User: My starting design is a 65-residue minibinder against a response regulatory domain-containing protein from Bacteroides. How does it sit on the target?

Target: MDKIKVLFVDDDVTLGNIVTMALEDSGYEVHYQTSLTAIKPVIQELAPDIIVLDVEIGNKNGIDITPELKIIAPEIPILFVSSHVDASEVVKALNAGGVAYLKKPFEIEELTAYISRHTAAFHMQPMQIGRFTLNAEDNLLMKGEEVVKKLSVFESKLLKLLMLNMNKVVTREQIERELWEGGYANEQSLNNYIAKLRKYLSEDESLDLITIPKVGYKLSQN

Starting binder: MDELVRTQAELLFRFFPHDSNEEFLEKWRIVFWSVTGISPDNQEAMVKYGKIFRKYMKFAKEAAQ

In silico complex, binder last:
């Protein structure tokens, strides 16, 4: 079983080495670096499960680069660490797309709890969609133990993306970026896939798959 | 230098509170080398700064009681 991979960015070499040792002792694979240099290629090559990002890295602010990181790796959670916890910084970090904000000094148990919550629990959570369950590994839409539909690979990925963003708009740009790496479907193809998914989910009146013209789609649940 | 070793001792105790003294020293030598460039093979430095490290590790343990 592969270890959870952590990209840890912090320019404090003493803290950085000690936290790295503690995370490795807790069973994580850690890539530690002291700067934002080449962080985008590193993220792409390493494919970490989570990024632990210091807010103050040299003369740069880790929160400020986060929108760029979320563009290239929207699925990778970012956990901020900082000596500062004033409310405005915490709000800025979360609005930029961070999943949490942890004050220095922290306990290893705090850090590992946040990592566990945002890597194992999220990825291992049953994919429940109203009355349905999505088995994304086998591309099956289930109702209880009954297979309702064998989904195409794209249908399964699209449904998963909509579900992970339940009650939020998923833009056409995001869908194309995340699901059609290197190739792009036209608008008609995407509308056809959405119509299929809407039909598959129609039995559950609590679910709405809403088209937002010229913007994207939203899966809502009452 | 004294402040650096104090910080390293305090952080090592924070993250590894159940380590033996020997385990603390082994980790500390690696961390000290990474920050300062002073190799564990430098026996004079290890004696000098190891005494400082042991002092602050003792203080960190006592403060936690």
């Amino acid at each position: 079983m592969d270890k959870i991979k952590v990209l840890f960015v912090d320019d404090d070499v003493t803290l950085g080495n000690i936290v790295t040792m503690a995370l490795e002792d807790s069973g994580y694979e850690v890539h530690y670096q002291t700067s934002l240099t080449a962080i985008k290629p590193v993220i792409q090559e390493l494919a970490p499960d989570i990024i632990v990002l210091d807010v103050e890295i040299g003369n740069k602010n880790g929160i400020d680069i986060t929108p760029e990181l979320k563009i290239i790796a929207p699925e990778i959670p970012i956990l901020f660490v900082s000596s500062h916890v004033d409310a405005s910084e915490v709000v800025k970090a979360l609005n930029a797309g961070g999943v949490a904000y942890l004050k220095k000094p922290f306990e290893i148990e705090e850090l590992t709890a946040y990592i566990s919550r945002h890597t194992a629990a999220f990825h291992m959570q049953p994919m429940q969609i109203g009355r349905f369950t999505l088995n994304a590994e086998d591309n099956l839409l289930m109702k209880g133990e009954e297979v309702v539909k064998k989904l195409s690979v794209f249908e399964s990925k699209l449904l998963k993306l909509l579900m992970l963003n339940m009650n939020k708009v998923v833009t056409r740009e995001q869908i194309e970026r995340e699901l059609w790496e290197g190739g792009y479907a036209n608008e008609q193809s995407l509308n056809n896939y959405i119509a299929k998914l809407r039909k598959y989910l129609s039995e559950d009146e609590s679910l709405d798959l809403i088209t937002i013209p010229k913007v994207g789609y939203k899966l809502s649940q009452n | 230098m004294d402040e650096l070793v104090r910080t390293q001792a305090e952080l090592l105790f924070r993250f590894f509170p159940h380590d033996s003294n020997e385990e603390f020293l082994e980790k500390w030598r690696i961390v000290f080398w990474s920050v300062t460039g002073i190799s564990p093979d430098n026996q004079e430095a290890m004696v000098k700064y190891g005494k400082i490290f042991r002092k602050y590790m003792k203080f960190a343990k006592e403060a936690a009681q």

Advisor: All structures and binding effects here are computed, not measured in a laboratory. The binder's first two helices lie against a largely nonpolar target helix. On binder helix 1, Gln8 hydrogen-bonds to target Thr14, Leu11 and Leu12 meet target Ile18, and Arg14 pairs with Glu107 in a target loop. Binder Phe15 nestles among target Leu15, Ile18, Val19, Ala22, Phe106 and Ile108, while Phe16, in the following loop, covers target Met21 and Ala22. From binder helix 2, Lys27, Ile30 and Val31 gather around target Met21, and Val35 rests on target Val13 and Thr14.

User: What do R14M and M57L do in the first round?

Advisor: They give a predicted gain and become the running best. Binder Arg14 lies against target Pro105 and forms a salt bridge with Glu107. Met14 gives up the charge pair but lies against both Pro105 and Phe106, so nonpolar packing may suit this loop. Binder position 57, in helix 3, has no lasting target contact either way, though it could share the credit.

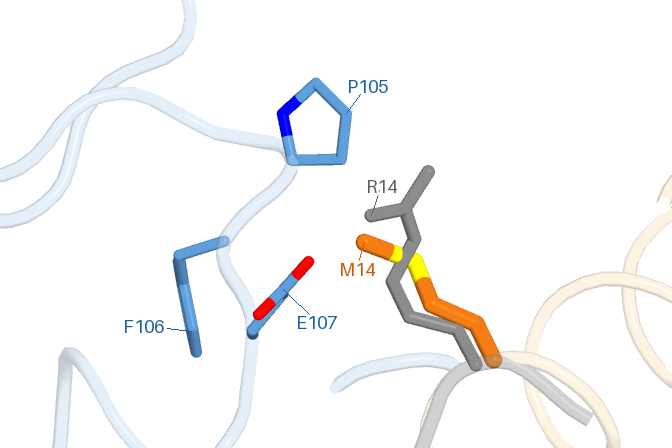
R14M beside target Pro105, Phe106 and Glu107, with the old side chain in gray, the new one in orange and target residues in blue. Dashes in these pictures mark polar contacts in a single prediction; some don't hold up in repeat predictions, and the text doesn't count them.

User: What about adding L12F and K27H?

Advisor: That is a large predicted loss. Binder Leu12 touches target Ile18 and binder Lys27 touches target Met21, but the variant cannot be placed reliably on the target. Rigid rings may fit poorly at these sites, and either mutation could be responsible.

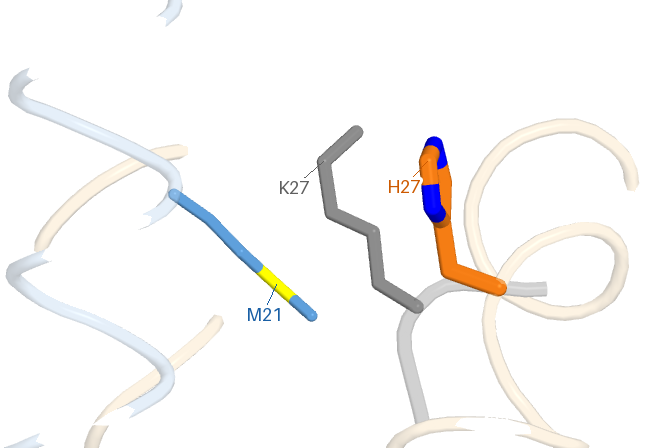
K27H beside target Met21, with the variant laid onto the earlier design's pose.

User: How does M14H fare?

Advisor: It is expected to help, and His14 joins Leu57 in the running best. The methionine's packing against target Pro105 and Phe106 gives way to a hydrogen bond with the Phe106 backbone. Loops often leave backbone groups free to bond, and histidine plausibly takes advantage of that.

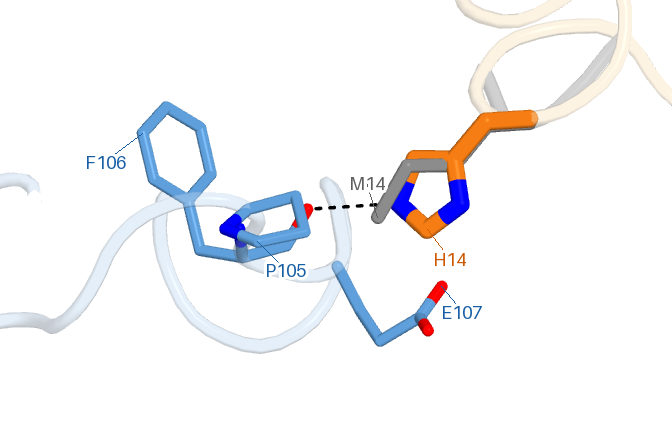
M14H beside target Pro105, Phe106 and Glu107.

User: And H14N?

Advisor: This mutation is expected to hurt, so His14 stays. Asparagine also hydrogen-bonds to the backbone of target Phe106, so the contacts don't explain the difference. The size or geometry of histidine's ring may matter.

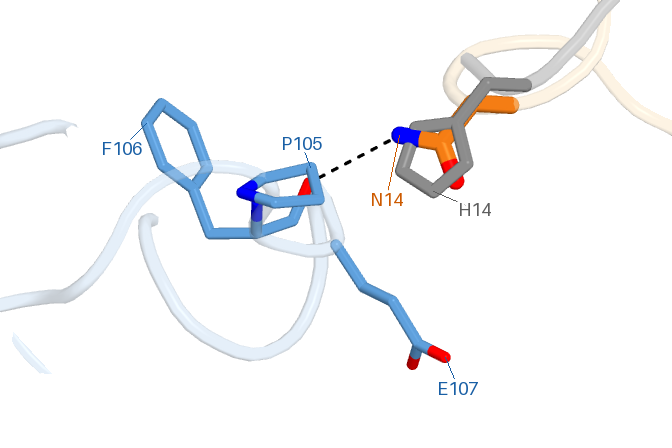
H14N beside target Pro105, Phe106 and Glu107.

User: What happens with F15S and K27L?

Advisor: A large loss is predicted. In the running best, binder Phe15 contacts target Leu15, Ile18, Val19, Phe106 and Ile108, and binder Lys27 lies against target Met21. The variant has no dependable binding position. Small, polar serine probably leaves the hydrophobic pocket unfilled, although K27L may contribute too.

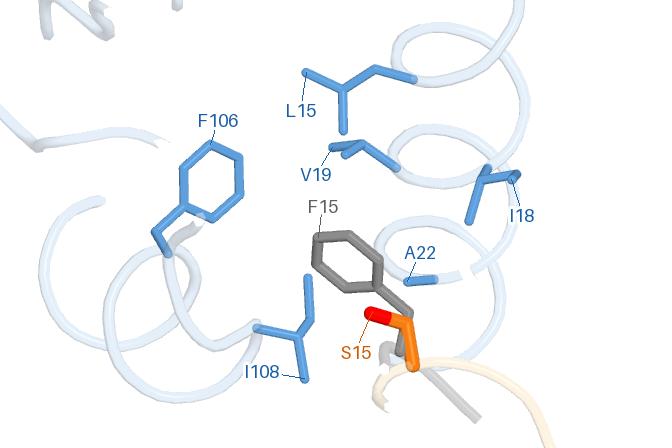
F15S among target Leu15, Ile18, Val19, Ala22, Phe106 and Ile108, with the variant overlaid on the earlier design's pose.

User: How about L11F with V35F?

Advisor: Together they are expected to hurt badly. Binder Leu11 touches target Leu15 and Ile18, whereas Phe11 touches Thr14 and Leu15, leaving Ile18 in the middle of the patch. Binder Phe35 keeps valine's contact with target Val13 but loses Thr14. One or both rings may be too bulky to sit as the aliphatic side chains do.

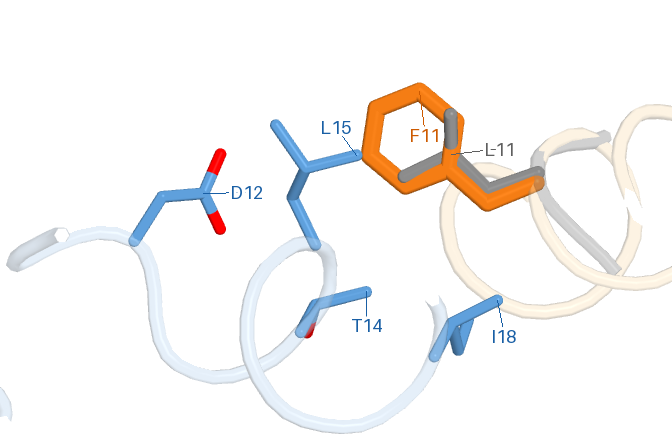
L11F near target Asp12, Thr14, Leu15 and Ile18.

User: What does the round with L4S and V31Y show?

Advisor: It shows a large predicted loss. Binder Leu4 only grazes target Thr14, while binder Val31 fits against target Thr14, Ile18 and Met21. No trustworthy arrangement emerges for the variant. Crowding by tyrosine is a plausible cause, but serine also favors helices less than leucine does, and the two effects aren't separated.

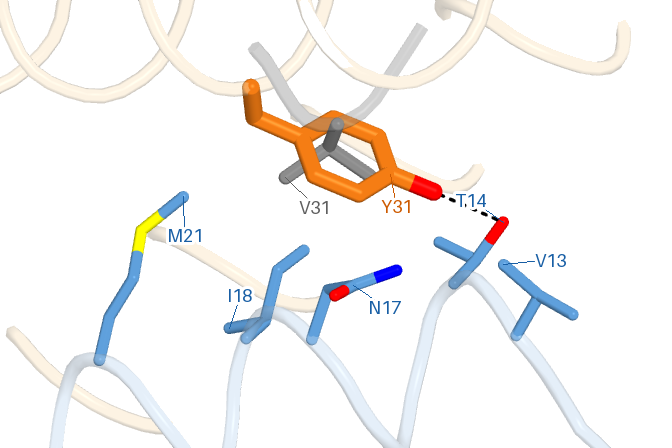
V31Y near target Val13, Thr14, Asn17, Ile18 and Met21.

User: And H14R together with V35Y?

Advisor: The pair is a predicted loss. Binder Arg14 keeps histidine's hydrogen bond to the target Phe106 backbone, adding contact with Pro105 and a salt bridge to Glu107. Binder Tyr35 retains target Val13 but drops Thr14. The cost could come from tyrosine's bulk or from pinning down a flexible arginine. Either way, extra contacts don't guarantee stronger predicted binding.

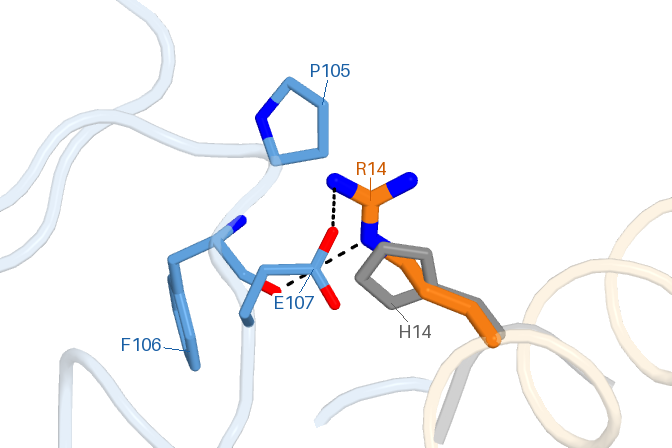
H14R beside target Pro105, Phe106 and Glu107.

User: What does L12V do alone?

Advisor: It is expected to hurt a great deal. Both side chains touch target Ile18, so the contacts alone don't account for it. Valine is shorter and branches next to the backbone, which may loosen the packing or destabilize binder helix 1.

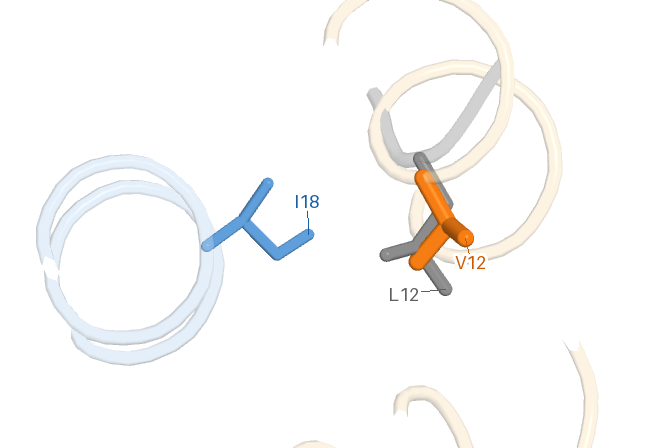
L12V beside target Ile18.

User: How do F16Y and I30L compare with the running best?

Advisor: They come out as a predicted loss. Binder Tyr16 keeps phenylalanine's packing against target Met21 and Ala22, and adds hydrogen bonds to their backbone and to Asp25. Binder Leu30, however, only skims target Met21, which Ile30 rests against. That looser fit may be the cause, or the new bonds may not repay the cost of taking water from the hydroxyl.

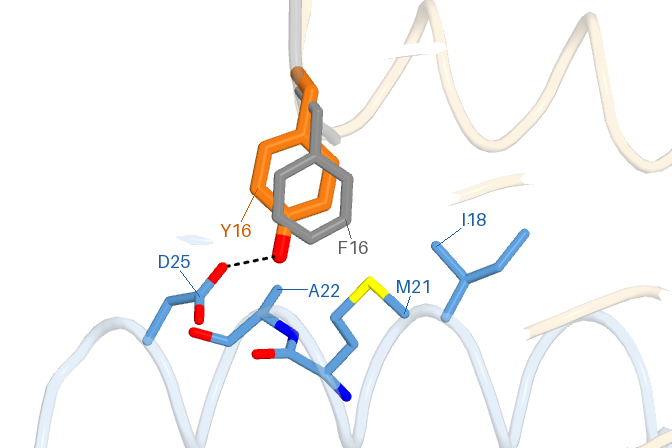
F16Y near target Ile18, Met21, Ala22 and Asp25.

User: What if F16Y comes with L11I?

Advisor: That is also expected to hurt. Binder Tyr16 adds the same hydrogen bonds, and binder Ile11 touches target Leu15 and Ile18 just as leucine does. Both Tyr16 variants lose, which casts suspicion on the hydroxyl, but neither isolates it, and isoleucine's branching could alter the fit here.

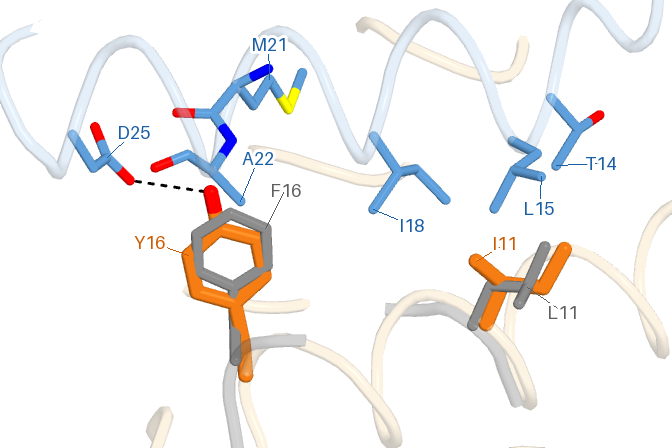
F16Y and L11I along target Thr14, Leu15, Ile18, Met21, Ala22 and Asp25.

User: What comes of Q8M and L11Q?

Advisor: The result is a predicted loss. Binder Gln8 lies against target Thr14 and hydrogen-bonds to it, whereas Met8 merely brushes Thr14 and Ile18. Binder Gln11 keeps leucine's contact with target Leu15 but loses Ile18. Each mutation seems to mismatch its site, since a threonine loses its polar partner and a greasy patch receives an amide.

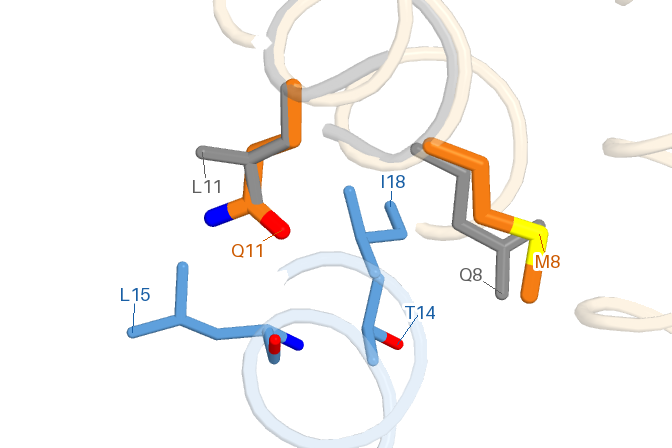
L11Q and Q8M near target Thr14, Leu15 and Ile18.

User: And F15Y by itself?

Advisor: It is expected to hurt. Like phenylalanine, binder Tyr15 contacts target Leu15, Ile18, Val19 and Ile108. It also touches Ala22, and trades packing against Phe106 for a hydrogen bond to that residue's backbone. Burying a hydroxyl in this nonpolar pocket probably costs more than the bond returns.

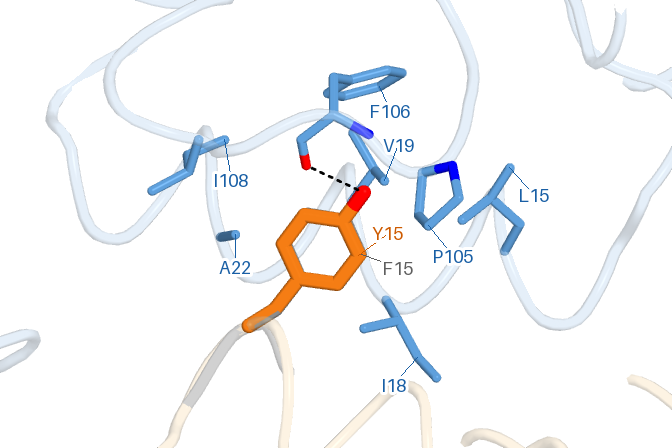
F15Y among target Leu15, Ile18, Val19, Ala22, Pro105, Phe106 and Ile108, with the old binder laid onto the new pose.

User: How does a round with L12Q and S34L go?

Advisor: It brings a large predicted loss. Beforehand, binder Leu12 sits against target Ile18, and binder Ser34 scarcely reaches target Val13 and Asn17. Afterward, the binder's placement is uncertain. Since L12V alone is so costly, losing Leu12 is the likelier cause, though Leu34 isn't cleared.

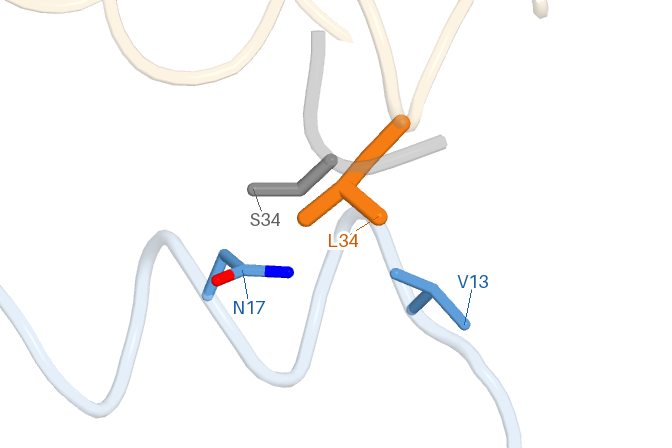
S34L near target Val13 and Asn17, with the variant overlaid on the earlier design's pose.

User: What about L11T and V35M?

Advisor: These mutations are expected to hurt. Binder Thr11 still touches target Leu15 and Ile18, but offers less nonpolar surface than leucine. Binder Met35 keeps target Val13 and loses Thr14, while binder Phe16 picks up a contact with target Ile18. A poorer fit at either mutated site may outweigh that addition.

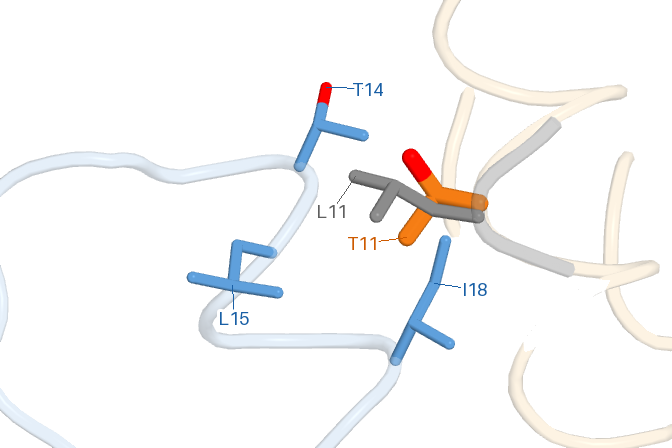
L11T near target Thr14, Leu15 and Ile18.

User: What is the effect of K27F?

Advisor: It causes a large predicted loss. Binder Lys27 lies against target Met21, and with phenylalanine no convincing bound position is found. Lysine can pack with its flexible carbon chain while leaving its charge in water, which a rigid ring cannot imitate. The losses in the rounds containing K27H and K27L are consistent with that reading.

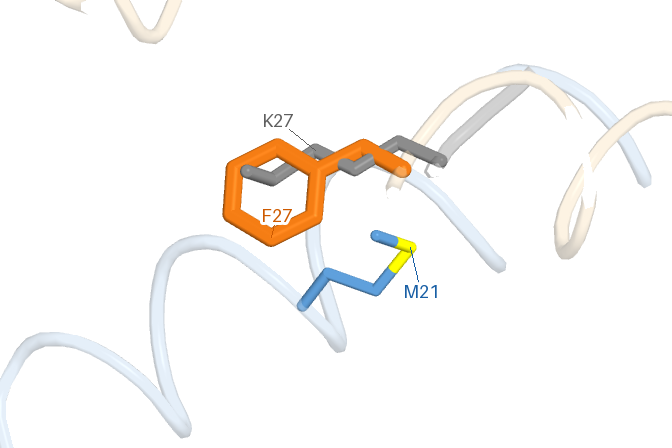
K27F beside target Met21.

User: And S34K with V35S?

Advisor: They give a predicted gain and enter the running best. Where binder Ser34 hardly reaches the target, Lys34 lies against target Asn17. Binder Ser35 keeps only a faint touch on target Val13 and Thr14, which valine covers. Lysine's reach may outweigh that loss, or a small polar residue may suit this edge. Neither mutation can take the credit alone.

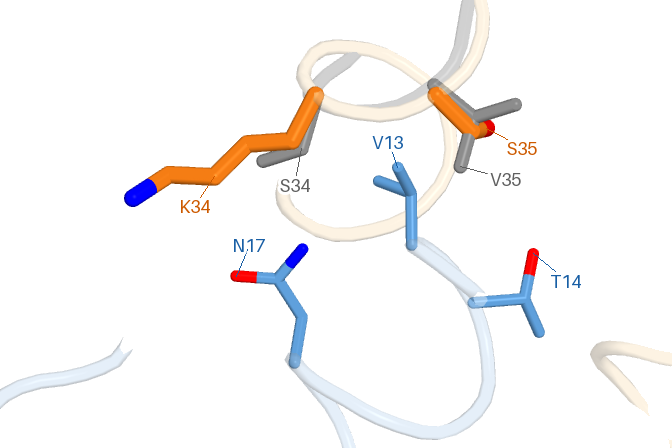
V35S and S34K near target Val13, Thr14 and Asn17.

User: Which design ranks highest overall?

Advisor: The one carrying R14H, S34K, V35S and M57L relative to the start. It represents a large predicted gain, and its interface is modelled with confidence.

Final binder: MDELVRTQAELLFHFFPHDSNEEFLEKWRIVFWKSTGISPDNQEAMVKYGKIFRKYLKFAKEAAQ

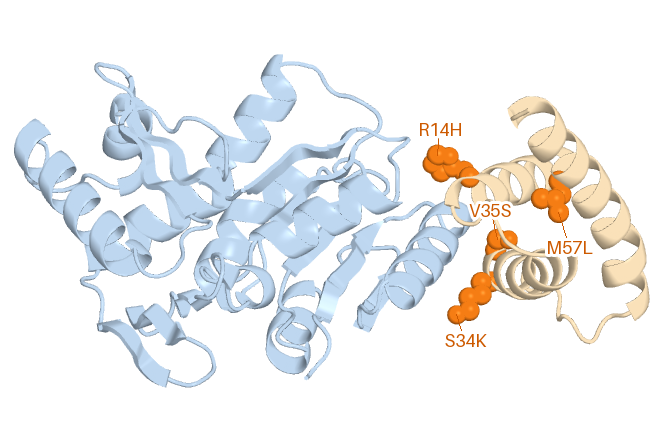
The whole final complex, with the target in pale blue, the binder in pale orange and side chains that differ from the start as orange spheres.

User: So what does this target want from a binder?

Advisor: The predictions favor a closely fitted nonpolar center: binder Phe15 in the pocket between the target's helix and Phe106, Leu11 and Leu12 on target Ile18, and Phe16, Lys27, Ile30 and compact Val31 around target Met21. At the rim, they favor binder Gln8 bonding to target Thr14, His14 bonding to the target Phe106 backbone, and Lys34 against target Asn17, paired with a small Ser35.

Single mutations argue against shortening binder Leu12, adding a hydroxyl to Phe15, putting phenylalanine at 27, or using methionine or asparagine at 14. Paired mutations argue less firmly against bulk at binder positions 31 and 35, tyrosine at 16, and replacing Gln8, Leu11 or Ile30. Overall, the predictions favor preserving the shape of the hydrophobic center over adding hydrogen bonds to it.